Side-chain edits to a minibinder for a phage tail assembly chaperone

The target is a phage tail assembly chaperone from Pseudomonas. The site includes a small beta sheet near its N terminus, with the neighboring helices and loops, and the binder is a 93-residue miniprotein. All structures and binding outcomes here come from a prediction model, and none has been measured.

Target sequence: MMNYYRDPTTKQVYAYPADGSDDDHISDELIPMSATEVETHLNPAPRPMSAEQLATVERAWRDTTLGSVLWLRERHRDEQDLQLPLSLTGAQFVELLSYLQKLRDWPQSAKFPAEQSRPVAPPWIAEQRL

Starting binder: MLKLKGAKGMVILAVVFILKNGNSFAVPKKGRSPKEIAEKMKEYVRELDAKLDISRFIVYVYVFAEDGSKAETSYRELETKKEVLEYIDELVQ

Computed backbone of the complex, before any changes:
């Protein structure tokens, strides 16, 4: 059994064992989801939408999500240019760049606008707050 | 292929479960025993796949040096529970 949490920045949902065995690893920036929010997330009601309506929703989601994480790239590049200690590892930065590119390309994907095929945020992003 | 055998530092194994309804959630597990975190993650994968309508999975792996610096990473997108369980087993062989 799992407890579910949402990252308010990326909207990514995380699940941790309800027995508390991993509670020390839950970022304090994550927002616990209510039982109703969990049910809606796991089993949403079908919504009949036109292809154009779906595309509009997916472009808006992409724009919002991209805007919520772009600062991570800017910070990393500023840290590099100023020779400061880096907040992200090199591997995390590559994952970030890959995610950003997938977000930019989402509307051109063959799977667009199917929301189940949305680019997925790297799990470590939830630990990155200003 | 990134392998966890002999890892000296922290390992993070995270599985993103992508539902057929389009929504997703991530289950991260971290620790210093790759075999232990792999077995627990396989338990979660079996339990969640049995309860939910999962269309695909993404498995992320991060291996840190003993001092916590620099991580080696990989990820793999997989379509079935069987593939995920097999990949996790390969990671710890």
């Amino acid at each position: 059994m799992m407890n579910y949490y949402r990252d308010p920045t990326t909207k990514q949902v995380y699940a941790y064992p309800a027995d508390g065995s991993d509670d020390d690893h839950i970022s304090d920036e994550l927002i616990p989801m209510s039982a109703t929010e969990v049910e809606t997330h796991l089993n949403p009601a079908p919504r009949p939408m036109s292809a154009e309506q779906l595309a509009t929703v997916e472009r808006a989601w992409r724009d919002t999500t991209l805007g919520s994480v772009l600062w991570l790239r800017e910070r990393h590049r500023d840290e590099q240019d100023l020779q400061l200690p880096l907040s992200l590892t090199g591997a995390q930065f590559v994952e970030l760049l890959s995610y950003l590119q997938k977000l930019r390309d989402w509307p051109q994907s063959a799977k667009f606008p199917a929301e189940q095929s949305r680019p997925v945020a790297p799990p470590w992003i939830a630990e990155q707050r200003l | 292929m990134l392998k966890l055998k002999g890892a000296k530092g922290m390992v993070i194994l995270a599985v993103v479960f992508i539902l057929k309804n389009g929504n997703s959630f991530a289950v991260p597990k971290k620790g210093r025993s790759p075999k232990e975190i792999a077995e627990k993650m396989k338990e979660y994968v079996r339990e969640l796949d049995a309860k939910l309508d999962i269309s695909r999975f993404i498995v992320y792996v991060y291996v840190f040096a003993e001092d916590g610096s620099k991580a080696e990473t990989s990820y793999r997108e997989l379509e079935t529970k069987k593939e995920v369980l097999e990949y996790i087993d390969e990671l710890v062989q």

The binder's second strand pairs with the target's sheet, its A26 making backbone hydrogen bonds to target V13 and A15. The binder's first helix covers target M2 and P17, while its other strands reach the C-terminal region around target E95 and P123. Every edit is to the binder, and each mutant is built from and compared with the running best, initially the starting design.

The first mutant is N23Y+A26L, both in the second strand. Binder N23 hydrogen-bonds to the backbone of target H41, and A26 lies against target Y14. Predicted binding is weaker. The leucine keeps the strand pairing and reaches target P123, while the tyrosine trades the H41 bond for one to target E115. That trade may be the cost, though the edits are not tested separately.

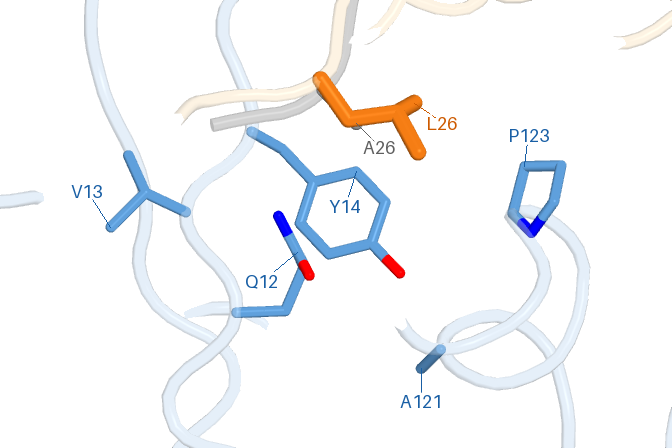
A26L, with the old side chain in gray, the new one in orange, and target residues including Y14 and P123 in blue. Each close-up shows one of several predicted models, with close polar atoms joined by dashes; a bond that most other predictions lack is treated as absent in the text.

T73L replaces a fourth-strand threonine that touches target A91 and hydrogen-bonds to target E95. Predicted binding is about the same, and the edit is not kept. Leucine still touches E95 but cannot make the bond, which suggests the bond is worth little.

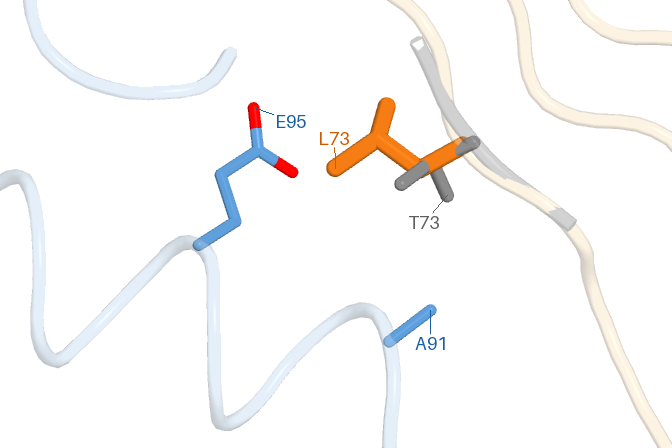
T73L beside target A91 and E95.

L19D+T73S+K82E changes that threonine, a first-strand leucine resting on target L42, and a second-helix lysine with no stable contact. This mutant is far less likely to bind, by the model, and cannot be placed reliably on the target. I suspect the aspartate, since a charge beside target L42 would replace a hydrophobic contact.

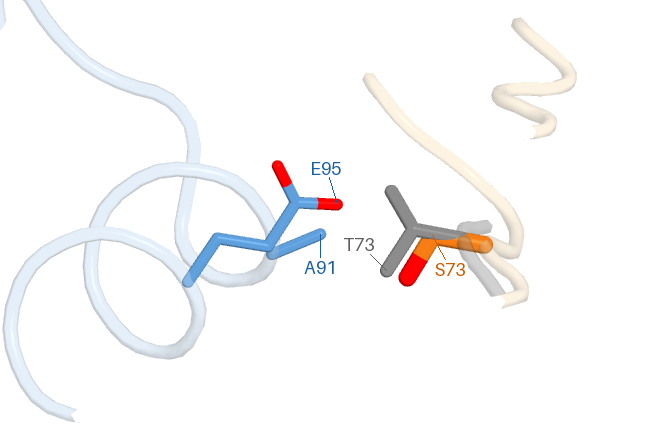
T73S overlaid on the earlier pose, with target A91 and E95.

E47D shortens a first-helix glutamate that only grazes target M1. Predicted binding hardly moves, so the starting design stays. The aspartate has no stable contact and other contacts shift both ways, as might be expected of a peripheral position.

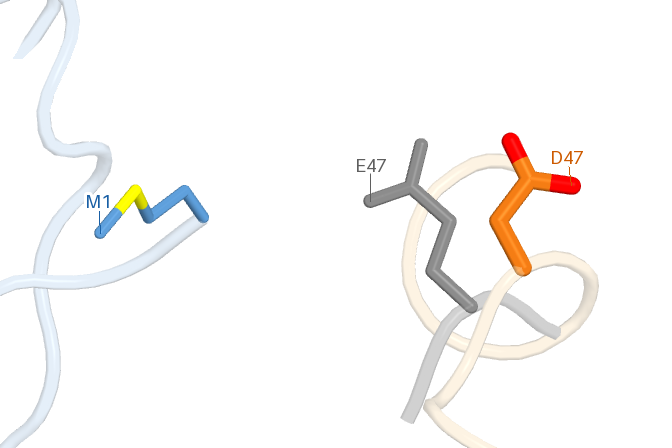
E47D near target M1.

In V27W+K30Y+Y44L, the second-strand valine brushes target M2 and A15, the lysine meets target H25, and the first-helix tyrosine covers target M2 and P17. The combination is predicted to bind far worse, with no dependable placement. Tryptophan may be too bulky beside the paired strands, but either other edit could be responsible.

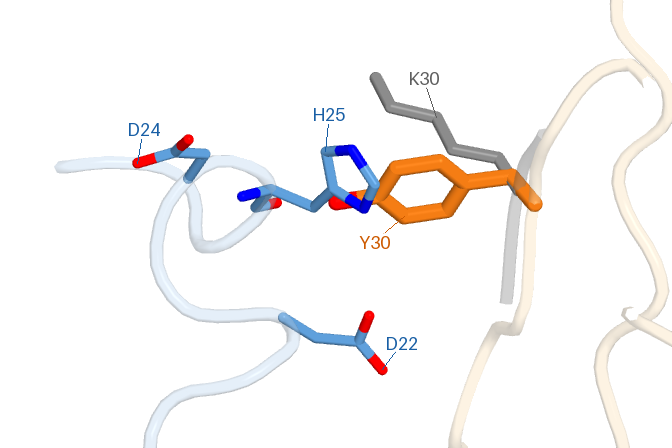
K30Y overlaid on the earlier pose, with target D22, D24 and H25.

F25Y+R56K alters a second-strand phenylalanine nestled among target Y4, V13, A15 and L42, and a third-strand arginine bonded to the backbone of target Q116. Predicted binding is much weaker, and the model settles on no clear complex. Plausibly this largely hydrophobic pocket cannot accommodate tyrosine's hydroxyl, though losing the arginine could contribute.

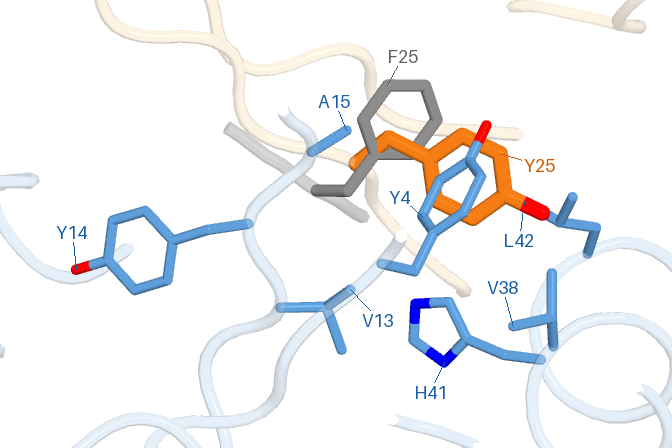
F25Y overlaid on the earlier pose, among target Y4, V13, A15 and L42.

T73M returns to the threonine beside target A91 and E95. The prediction is essentially unchanged, and the edit is dropped. Methionine, like leucine, touches E95 without a hydrogen bond, so this position appears tolerant.

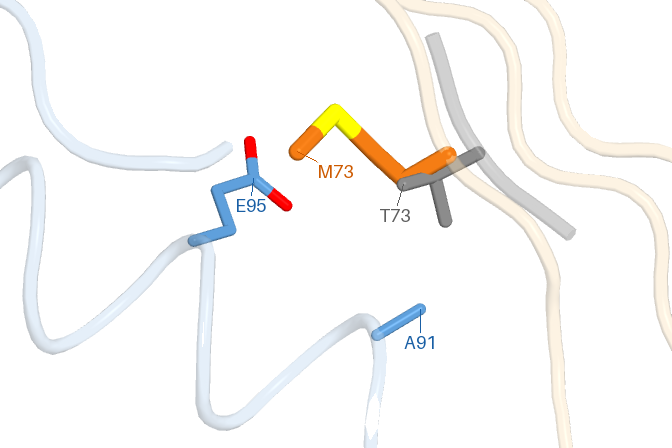
T73M beside target A91 and E95.

S69D puts a charge on a loop serine that has no lasting target contact. Predicted binding stays level, and the starting design remains. The aspartate finds no partner either, presumably facing solvent.

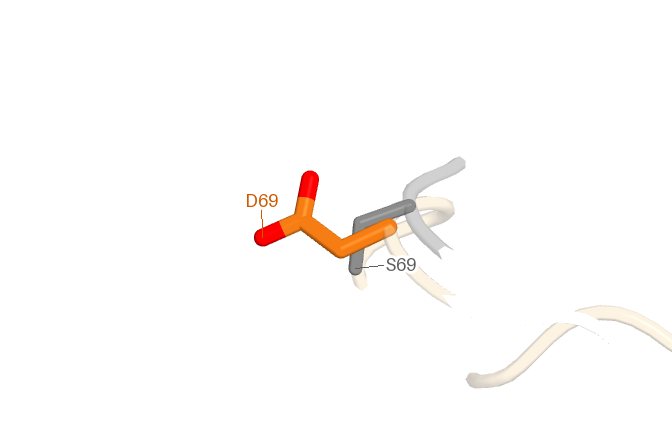
S69D, with no target residue near enough to draw.

Y44H swaps the first-helix tyrosine over target M2 and P17 for a smaller ring. It is predicted to strengthen binding and becomes the running best. Histidine keeps both contacts, binder V27 now rests against target M2, and binder K29 loses its packing against target D22. The smaller ring may let the helix and strand settle around M2, but the contacts offer only a hint.

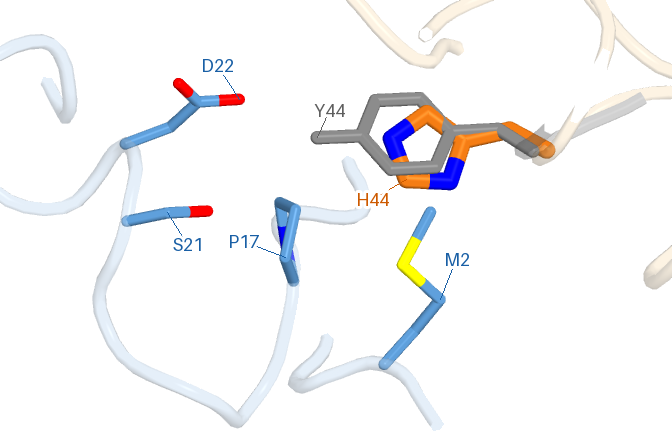
Y44H with target M2, P17 and D22.

H44Y+Y60R+E79K restores that tyrosine, replaces a third-strand tyrosine lying on target P122 and P123, and reverses a loop charge with no stable contact. Predicted binding is about the same, so the Y44H design stays. Neither the arginine nor the lysine engages the target, and contacts with target Q116, V120, P122 and P123 fall away, suggesting that this patch matters little. The contacts do not explain why undoing Y44H carries no net cost here.

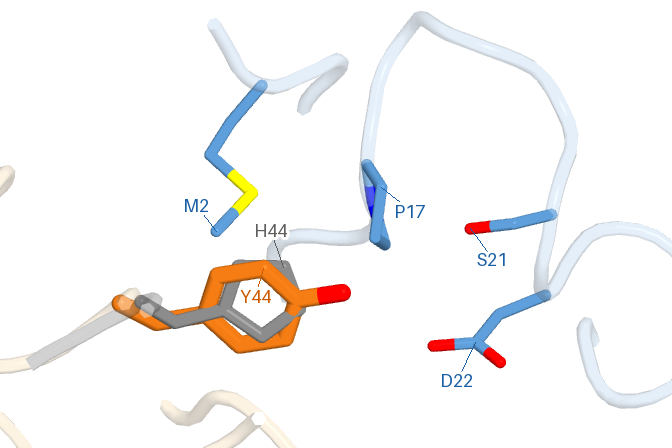
H44Y with target M2, P17 and D22.

E77H replaces a fourth-strand glutamate that, in the running best, forms a salt bridge with target K102. The mutant is predicted to bind about as well and is not kept. Histidine makes no stable contact, so the bridge seems dispensable, as exposed ion pairs often are.

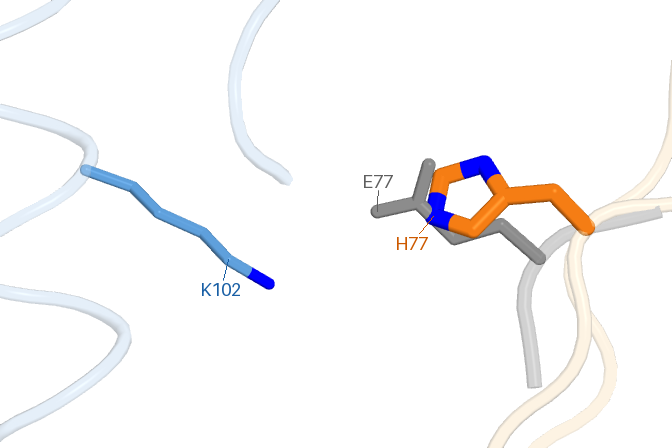
E77H near target K102.

F25Y+A26L+E77P changes the pocket phenylalanine, the alanine on target Y14, and the glutamate paired with target K102. Binding is far less likely, by the model, which finds no reliable arrangement. Proline could disrupt the fourth strand, but both mutants carrying F25Y have now fared this way, adding to the suspicion that the hydroxyl does not fit.

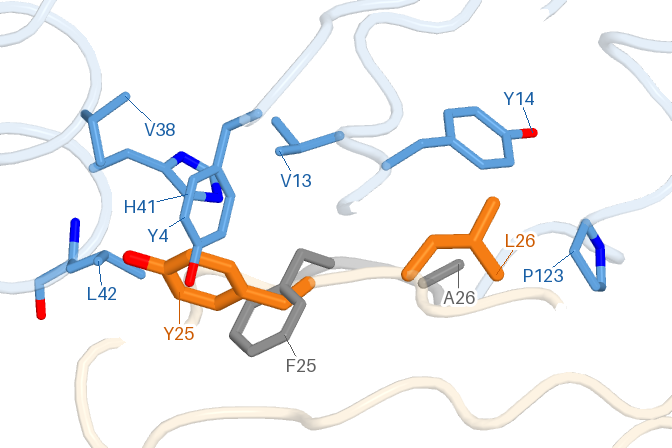
F25Y+A26L overlaid on the earlier pose, with target Y4, V13, Y14 and L42.

L19N+I58L edits the leucine on target L42 and a third-strand isoleucine on target V120. Predicted binding is far weaker. Binder L58 keeps the V120 contact and N19 bonds to the backbone of target L42, but binder N21 loses its hold on target H41, L42 and P44. As with L19D, the likeliest problem is a polar group where a hydrophobic one sat, although neither edit is tested alone.

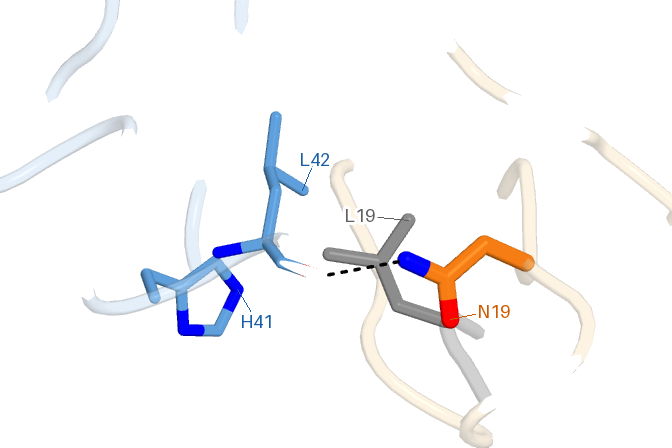
L19N beside target H41 and L42.

N21G+A26I removes the loop asparagine that bonds to the backbone of target H41 and L42 and touches P44, and enlarges the alanine on target Y14. The pair is predicted to bind better and is carried forward. Isoleucine preserves the strand pairing and touches target Q12, Y14 and P123, binder S24 gains a bond to Q12, and the glycine just skims target E115. A beta-branched residue suits a strand, which might distinguish isoleucine from the earlier leucine, but each came with other edits.

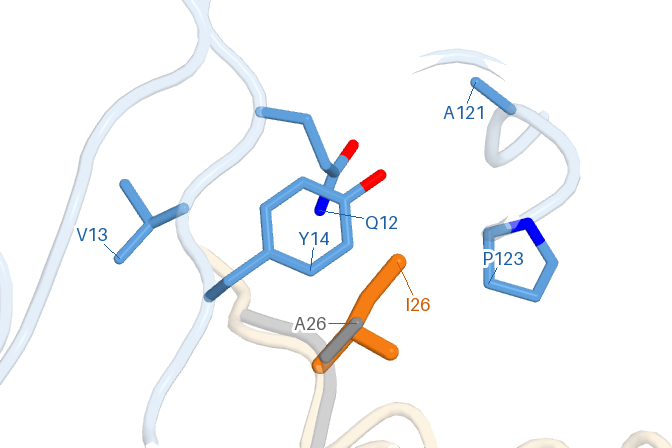
A26I with target Q12, Y14 and P123.

G21S+E36K+S74A changes that glycine near target E115, plus first-helix and fourth-strand residues without stable contacts. Predicted binding is stronger, making this the running best. Binder S21 rests against target P44, K36 and A74 stay out of contact, and the bond to target Q12 is lost. Serine may steady the loop, though the other edits could act through charge or the fold.

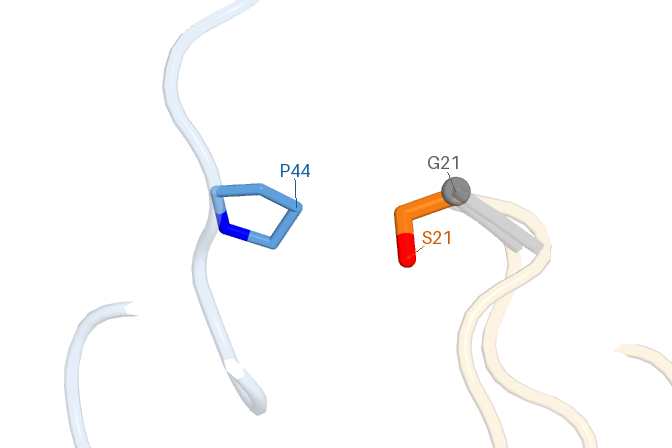
G21S beside target P44.

S21E+K30E+L48R alters the serine on target P44, the lysine on target H25, and a first-helix leucine on target M2. Together they are predicted to weaken binding greatly. Binder E21 gains a salt bridge to target R47 and E30 a hydrogen bond to target H25, but R48 scarcely reaches M2, and binder H44 leaves target P17. The new polar contacts probably cannot repay the lost hydrophobic packing.

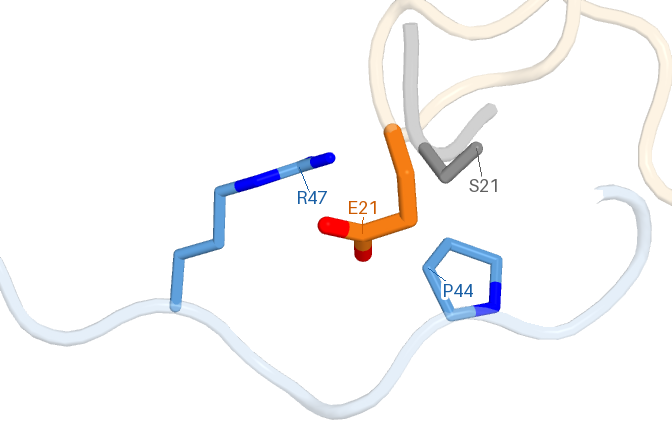
S21E with target P44 and R47.

The best design overall is N21S+A26I+E36K+Y44H+S74A, which has a confidently modelled interface and is predicted to bind far better than the start.

Final binder: MLKLKGAKGMVILAVVFILKSGNSFIVPKKGRSPKKIAEKMKEHVRELDAKLDISRFIVYVYVFAEDGSKAETAYRELETKKEVLEYIDELVQ

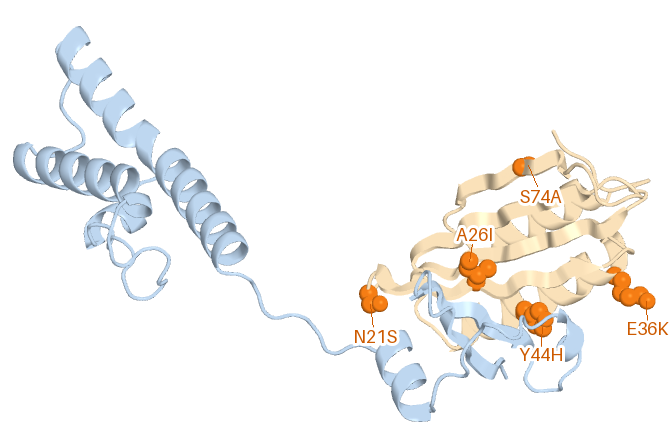
The final complex, with the target pale blue, the binder pale orange, and side chains that differ from the start as orange spheres.

The predictions favor a binder whose second strand pairs with target V13 and A15. Along that strand they favor phenylalanine at 25 in the hydrophobic pocket, isoleucine at 26 and proline at 28 over target Y14, and N23 and S24 bonded to target H41. Binder K29 and K30 meet target D22 and H25. On the flanks, the best design has leucines at 19 and 52 against target L42, leucine at 48 and histidine at 44 over target M2, and a small residue at 21 beside target P44.

The predictions argue against polar or charged residues at binder positions 19 and 48, tyrosine at 25, and perhaps bulk at 23 or 27, although each warning rests on combined edits. Contacts with the target's C-terminal region appear largely expendable, so the priority is to preserve the paired strand and the hydrophobic packing on either side of it.